# An antibody Fv against a clostridial TIGR04076 family protein

The target is a TIGR04076 family protein from Clostridia, or possibly one domain of it. Its site consists mainly of strands and loops, with exposed leucines among charged and polar side chains.

Target sequence: MKKVSITVLRKQMYEDFAKQFLTDGIQLCDFFELGDRFLYEGGAVMPEGFCPWAWIDIYCSVSGLSAGATHTPWQKRDGVSVVCCTDGIRPVTFLLEAEEE

Starting Fv: VH: DVQLQESGPSLVKPSQTLSLTCSVTGDSLSKLVISWIRKFPGNRLEYMGYVISEETQFYNPSLKSRISITRDTSKNQYYLDLNSVTTEDTATYYCANGALKYWGQGTLVTVSA VL: DIVLTQSPATLSVTPGNSVSLSCRASQSVEVNLHWYQQKSHESPRLLIKYSNQLVSGIPSRFSGSGSGTDFTLSINSVETEDFGMYFCQQNYTVPFTFGGGTKLEIK

The two are predicted to dock like this:
Amino acid sequence: MKKVSITVLRKQMYEDFAKQFLTDGIQLCDFFELGDRFLYEGGAVMPEGFCPWAWIDIYCSVSGLSAGATHTPWQKRDGVSVVCCTDGIRPVTFLLEAEEE
Amino acid sequence: DVQLQESGPSLVKPSQTLSLTCSVTGDSLSKLVISWIRKFPGNRLEYMGYVISEETQFYNPSLKSRISITRDTSKNQYYLDLNSVTTEDTATYYCANGALKYWGQGTLVTVSA
Amino acid sequence: DIVLTQSPATLSVTPGNSVSLSCRASQSVEVNLHWYQQKSHESPRLLIKYSNQLVSGIPSRFSGSGSGTDFTLSINSVETEDFGMYFCQQNYTVPFTFGGGTKLEIK
Repeated sequence: MKKVSITVLRKQMYEDFAKQFLTDGIQLCDFFELGDRFLYEGGAVMPEGFCPWAWIDIYCSVSGLSAGATHTPWQKRDGVSVVCCTDGIRPVTFLLEAEEE
Repeated sequence: DVQLQESGPSLVKPSQTLSLTCSVTGDSLSKLVISWIRKFPGNRLEYMGYVISEETQFYNPSLKSRISITRDTSKNQYYLDLNSVTTEDTATYYCANGALKYWGQGTLVTVSA
Repeated sequence: DIVLTQSPATLSVTPGNSVSLSCRASQSVEVNLHWYQQKSHESPRLLIKYSNQLVSGIPSRFSGSGSGTDFTLSINSVETEDFGMYFCQQNYTVPFTFGGGTKLEIK
């Protein structure tokens, strides 16, 4: 089983949905910042300091990469995936990279 | 708290490689991405790039053929190499975290004959 | 590349008055627009992240607004310590870019 690194790539807000559905003045997710890094070391154990809600959202992808899942030819290379949390209005996007043994 | 500090030569001759080190204290590079930024005379700031892994790099296209950012996690250091410098590369060089919240002090590098 | 145009280039103000600094992006950056202060001989200091989120430790007289292409940094009741350079920065798409800056100076 490979270790999987998790890096925060981007935070977004879909302004039209935020304006219609969220309280005025709502802010982007403050749990993560661009460039935060985390390491999955196996055992279905959430990395220290990660967000439990985002963990639920990405764990299947993390576990898949850890077990050697591949996504070529529709992705440019194997061992990576770009995923996000399930906040439909203020998503956080992560880069997952499987580490070689 | 995270602290960043740039180090390296203050004078580099044209056509040589500018090499700088960013030393990180107060946290591990396993938990941080480091960016490089430079400020030219006249207060213009330029984002140079950042590296997530050997396979995943985001360099400013204007520098892509000349720039290399690497790291040594055992020393908690990032490295900037800028090849084939000219006097137009004279600037104050900063390292910062990915969110650009924690900045080093900056180091002035002058490129002159 | 996304060009950030800041205006005015220089803003003269008497302490105690309020000011607004403008940043305009050449294309939408959604809310991924951040504001920095830089005083002489210091490193940039993050004030506002994601258009309107005040960074912890920054005085509440600073505020930000805008989305898409038009952004504003407001300083309510400017203090003498606020004079210096102000930059906007986008991290929506690579390469990340900075605005040209606004110098805030005493009138």

All structures and binding effects here are computational estimates that experiments would have to confirm. Numbering is sequential along each chain. Binder residues are marked heavy or light, and all others belong to the target. Each design is compared with the parent sequence, the best one so far, and its swaps carry forward only where stated.

## The strand surface and its surrounding loops

The first design changes heavy serine 30 to threonine, heavy isoleucine 52 to valine, light glutamate 30 to aspartate and light tyrosine 50 to threonine. It is a poorer predicted binder. Both heavy positions keep their contacts, but light Thr50 lacks the tyrosine's reach to Lys11. Light Asp30 trades a hydrogen bond with Gln12 for one with the Met13 backbone and approaches the like-charged Glu15. Either light swap could be costly.

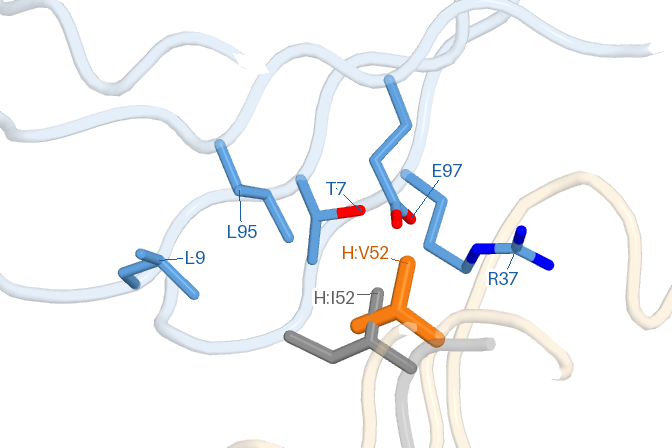
Heavy isoleucine 52 (gray) to valine (orange), with target residues including Thr7, Arg37 and Leu95 in blue. These views use one predicted model apiece and draw its polar contacts as dashes; the text counts only contacts that most of the models share.

With heavy glycine 98 to leucine alone, the modelled interface improves. The glycine only grazes Leu34 and Gly35, whereas the leucine rests against both. This added nonpolar contact appears to outweigh a lost backbone hydrogen bond between heavy Ala99 and Leu34. The swap joins the parent sequence.

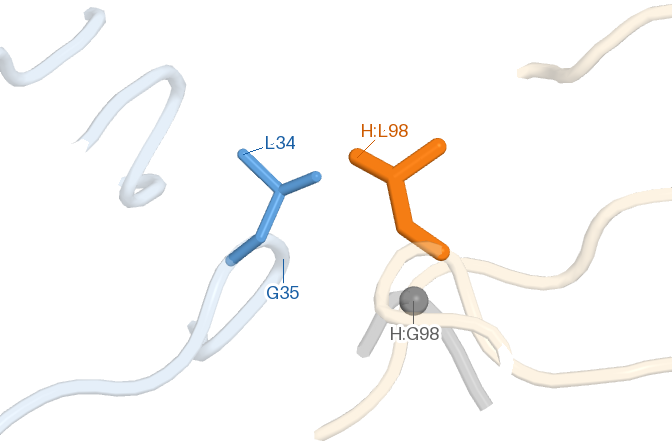
Heavy glycine 98 to leucine beside target Leu34 and Gly35.

Combining heavy leucine 32 to histidine, heavy threonine 56 to valine and light tyrosine 50 to aspartate leaves predicted binding about level. Heavy Val56 still meets Leu95 but has no hydroxyl for bonding to Arg77 and Glu97. Light Asp50 replaces ring contact with Lys11 by a salt bridge, so gains and losses may cancel.

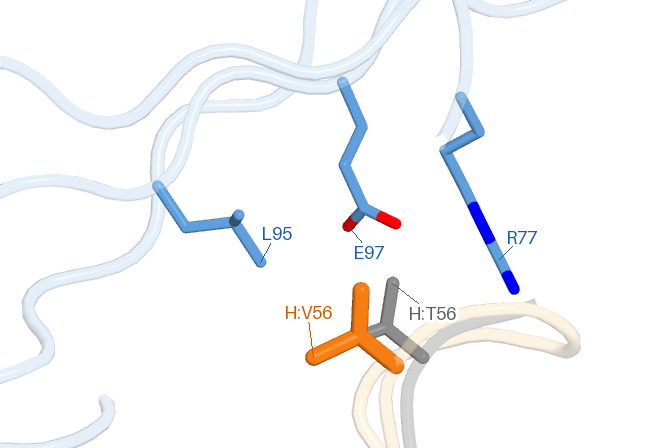
Heavy threonine 56 to valine near target Arg77, Leu95 and Glu97.

Heavy serine 30 to histidine has a neutral predicted effect. Both side chains merely skim Arg37.

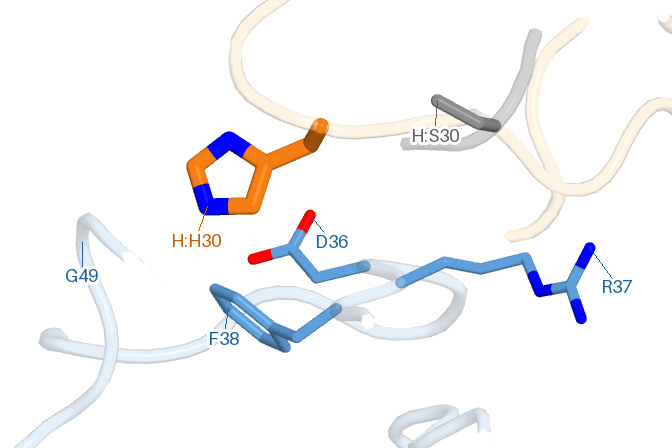
Heavy serine 30 to histidine near target Arg37 and Phe38, with the old binder overlaid on the new pose.

The next design changes heavy isoleucine 52 to glutamate, heavy glutamate 55 to tyrosine, heavy threonine 56 to isoleucine and light glutamine 53 to histidine. The modelled interface holds steady. Heavy Glu52 leaves Thr7 and Leu95 for a salt bridge with Arg37, while heavy Ile56 covers that pair at the expense of the threonine's hydrogen bonds. The Arg77 salt bridge passes from heavy position 55 to heavy Glu54. Neighbours seem able to exchange roles here.

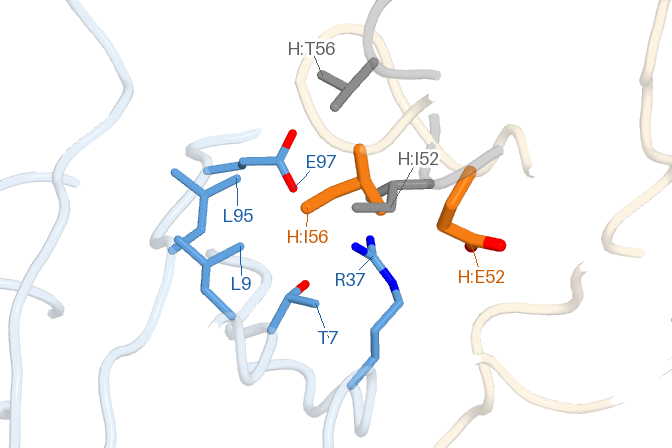
Heavy threonine 56 to isoleucine and isoleucine 52 to glutamate near target Thr7, Arg37 and Leu95, with the old binder overlaid.

## The margins near Arg10, Glu15 and Arg37

Light threonine 93 to glutamate makes little predicted difference. A faint contact with Arg10 disappears, and the opposite charges form no stable pair.

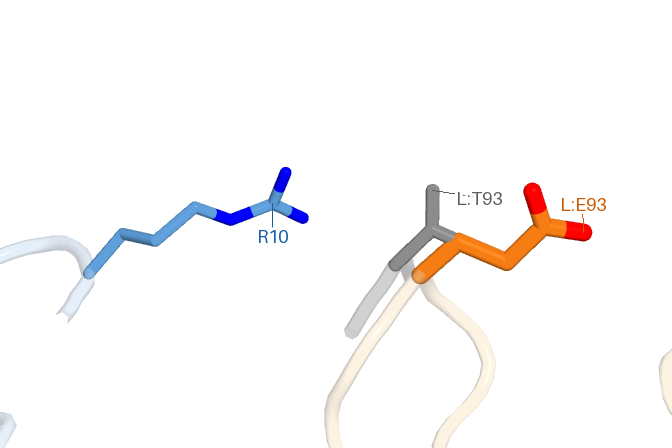
Light threonine 93 to glutamate near target Arg10.

Heavy leucine 29 to tryptophan gives a comparable predicted binder. Neither residue steadily touches the target, and the loss of hydrogen bonds elsewhere, to Arg37 and Glu15, carries no evident cost.

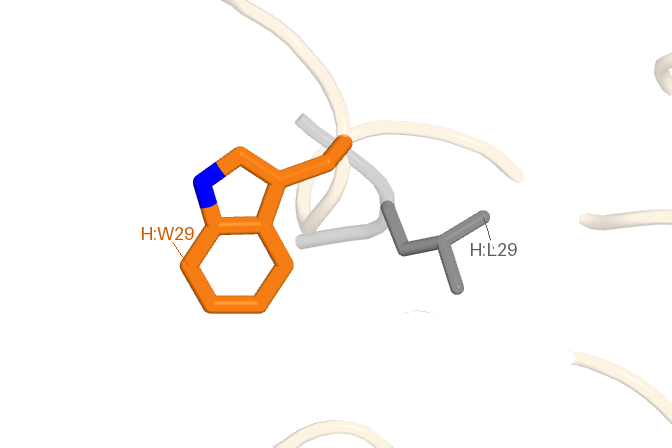
Heavy leucine 29 to tryptophan, with no target residue close enough to draw.

Heavy threonine 56 to methionine comes with light tyrosine 50 to asparagine, light asparagine 91 to glutamine and light tyrosine 92 to phenylalanine. The modelled interface deteriorates. Heavy Met56 reaches Leu9 and light Gln91 meets Leu34, but the threonine's bonds to Arg77 and Glu97 vanish. Light positions 50 and 32 let go of Lys11, and light position 92 loses its backbone bond to Arg10. The added contact apparently cannot repay these losses.

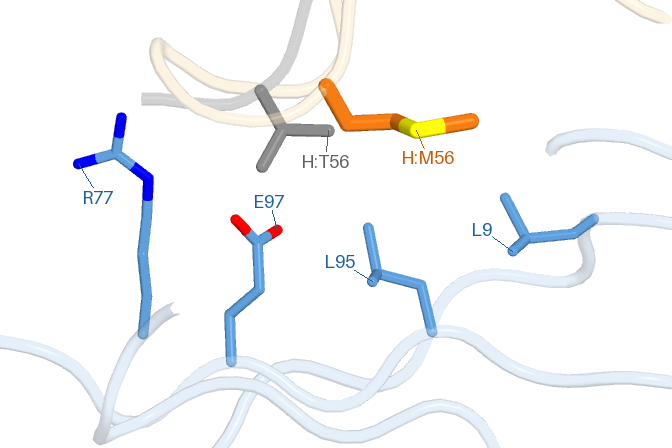
Heavy threonine 56 to methionine among target Leu9, Arg77, Leu95 and Glu97.

For heavy serine 30 to histidine, light glutamate 30 to glycine and light asparagine 91 to serine, the predicted effect is positive. Light Gly30 gives up the Gln12 hydrogen bond, while light Tyr50 gains one to Glu33. Removing an acid near Glu15 may also help. The histidine is neutral alone, which points to the light swaps or the combination. All three carry forward.

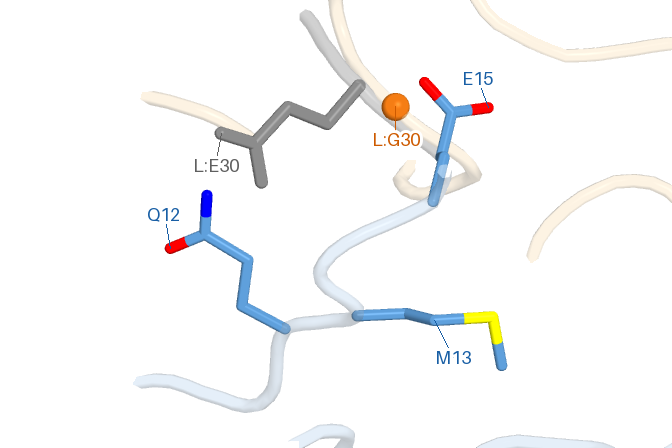
Light glutamate 30 to glycine near target Gln12, Met13 and Glu15.

Changing heavy leucine 32 to aspartate, heavy valine 33 to serine and light valine 31 to asparagine yields a far poorer predicted binder. Light Asn31 keeps the Leu28 contact, and heavy position 32 has little contact to lose. The clearest loss is the fit of heavy Val33 against Gly35 and Arg37, which the smaller, polar serine fails to reproduce, though that swap is not tested alone.

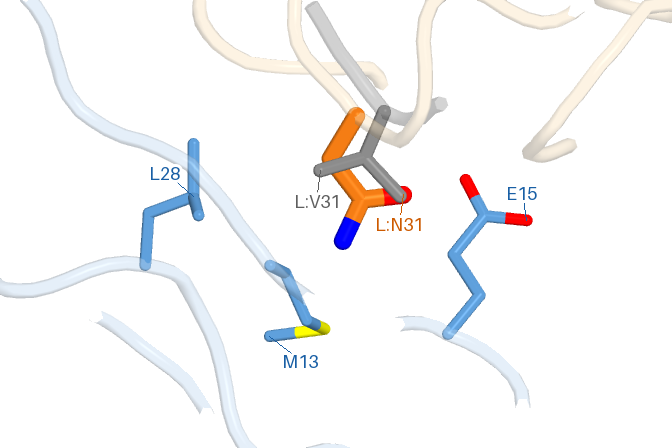
Light valine 31 to asparagine beside target Met13, Glu15 and Leu28.

## The acidic tail and the light-chain surface

The next design combines heavy lysine 31 to glycine, heavy glutamate 55 to arginine, light tyrosine 92 to glutamate and light threonine 93 to glutamate. It is a better predicted binder and becomes the parent sequence. Heavy Arg55 forfeits the salt bridge to Arg77 but stays against it despite their like charges, pairing with Glu100 and bonding to the Ala98 backbone. Light Glu92 adds a hydrogen bond to Gln12, and heavy His30 gains a backbone bond to Arg37. These polar contacts plausibly share the credit.

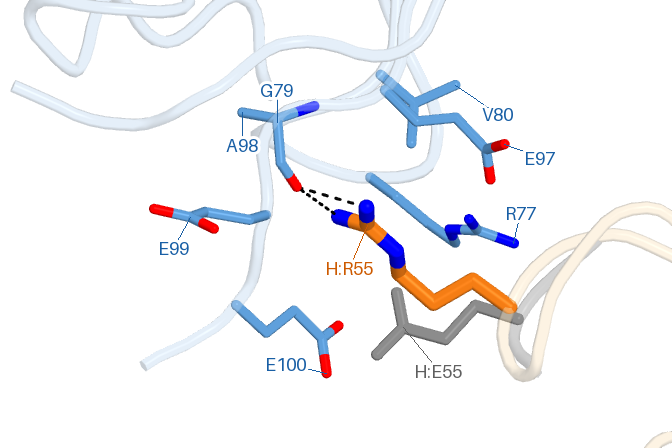
Heavy glutamate 55 to arginine near target Arg77, Ala98 and Glu100.

With heavy glycine 31 to arginine, light glycine 30 to alanine, light tyrosine 50 to valine and light phenylalanine 96 to valine, the modelled interface deteriorates sharply. The tyrosine spans Lys11, Leu28 and Glu33, whereas light Val50 only brushes Gln27 and Leu28. Heavy Arg31 finds no firm partner, and heavy His30 loses Arg37. Both chains probably contribute.

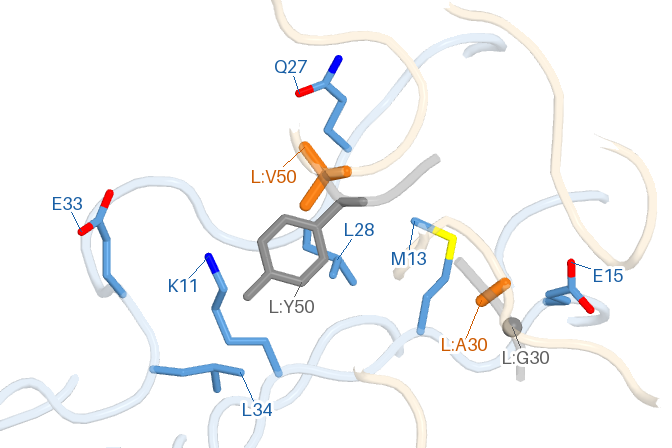
Light tyrosine 50 to valine and glycine 30 to alanine near target Lys11, Glu15, Leu28 and Glu33.

Light valine 94 to leucine leaves predicted binding essentially unchanged. The longer side chain still only grazes Arg10, and light Glu92 loses its backbone bond there without apparent penalty.

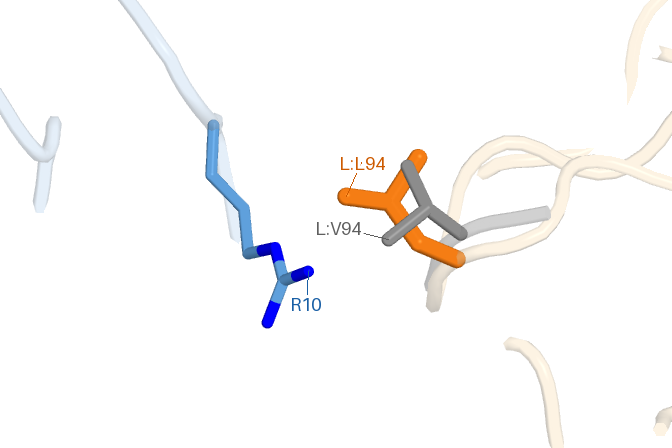
Light valine 94 to leucine beside target Arg10.

The predicted effect of heavy glutamine 57 to alanine, heavy phenylalanine 58 to tyrosine and heavy alanine 99 to serine is neutral. The first two positions make no lasting target contact, and heavy Ser99 lies against Glu33 as the alanine does.

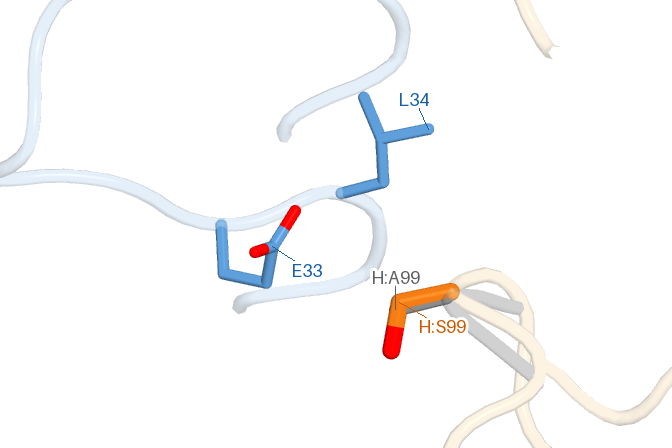
Heavy alanine 99 to serine beside target Glu33 and Leu34.

## The Leu95 and Leu28 patches

Heavy isoleucine 52 to serine, light valine 31 to leucine, light tyrosine 50 to lysine and light glutamine 53 to asparagine together make a poorer predicted binder. Heavy Ser52 exchanges nonpolar contact with Thr7 and Leu95 for hydrogen bonds to Arg37 and Glu97. Light Lys50 pairs with Asp30 but loses Glu33 and sits near the positive Lys11, while light Asn53 largely releases Gln27. The wider reach of light Leu31, to Met13 and Gln27, seems insufficient compensation.

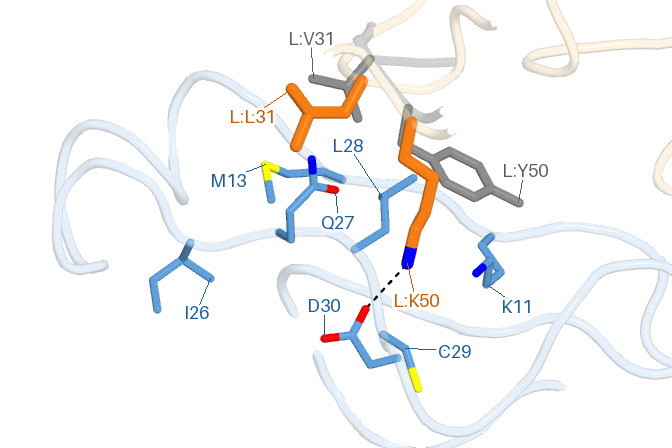
Light tyrosine 50 to lysine and valine 31 to leucine near target Lys11, Gln27, Leu28 and Asp30.

Another design changes heavy glycine 31 to threonine, heavy isoleucine 52 to phenylalanine, heavy leucine 98 to phenylalanine and light tyrosine 50 to lysine. The predicted effect is strongly negative. The Fv cannot be placed reliably, so contacts offer no explanation. Bulky rings might crowd the surfaces at Leu95 and Leu34, but that is conjecture.

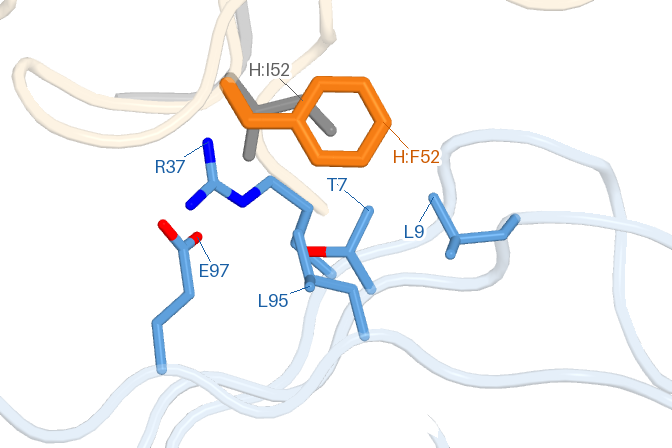
Heavy isoleucine 52 to phenylalanine with target Thr7, Arg37 and Leu95.

After heavy leucine 32 to phenylalanine, light asparagine 32 to serine, light lysine 49 to leucine and light phenylalanine 96 to asparagine, the modelled interface deteriorates. The shorter light Ser32 misses the hydrogen bond to the Lys11 backbone, and light Leu49 cannot keep the salt bridge to Glu33. Light Tyr50 also loses Glu33, suggesting that these polar contacts support one another.

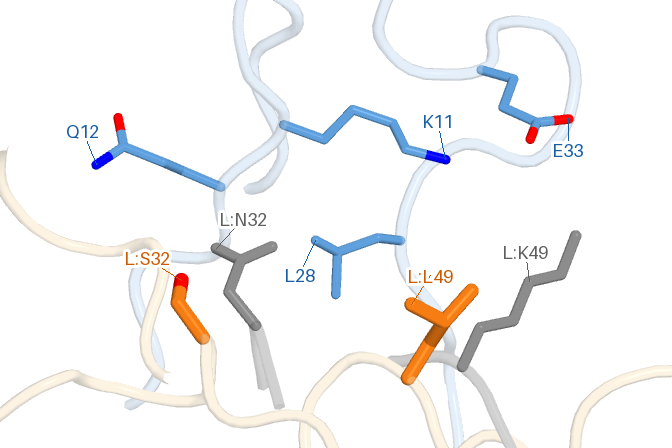
Light asparagine 32 to serine and lysine 49 to leucine near target Lys11 and Glu33.

## The whole interface

The best design overall is the one that introduces heavy Arg55. It is a far better predicted binder than the start, with a confidently modelled interface. It carries heavy His30, Gly31, Arg55 and Leu98, and light Gly30, Ser91, Glu92 and Glu93.

Final Fv: VH: DVQLQESGPSLVKPSQTLSLTCSVTGDSLHGLVISWIRKFPGNRLEYMGYVISERTQFYNPSLKSRISITRDTSKNQYYLDLNSVTTEDTATYYCANLALKYWGQGTLVTVSA VL: DIVLTQSPATLSVTPGNSVSLSCRASQSVGVNLHWYQQKSHESPRLLIKYSNQLVSGIPSRFSGSGSGTDFTLSINSVETEDFGMYFCQQSEEVPFTFGGGTKLEIK

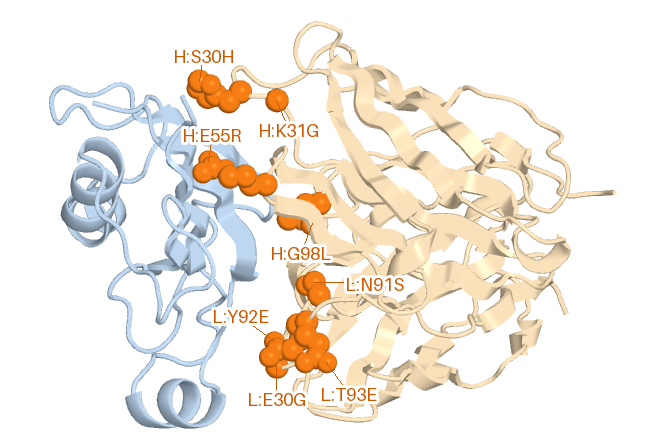
The final complex, with the target pale blue, the binder pale orange and side chains that differ from the start as orange spheres.

On the heavy chain, the predictions favor aliphatic side chains: heavy Leu98 against Leu34 and Gly35, heavy Val33 against Gly35 and Arg37, and heavy Ile52 against Thr7 and Leu95. Only the leucine's benefit is isolated by a single swap. Beside these, they favor hydroxyls at heavy positions 53 and 56 for Glu97, and a long, positive side chain at heavy position 55 for Glu100.

On the light chain, they favor light Tyr50 across Lys11, Leu28 and Glu33, supported by light Lys49 and light Asn32. Polar side chains at light positions 53 and 92 serve Gln27 and Gln12, and glycine suits light position 30 near Glu15.

The predictions argue against a small polar residue at heavy position 33, uncovering Thr7 and Leu95, or abandoning Lys11 and Glu33. Every design replacing light Tyr50 fares worse except the one whose aspartate pairs with Lys11, although all include other swaps. Peripheral positions, such as heavy 29, 57 and 58 and light 94, tolerate the swaps tried but offer no predicted gain.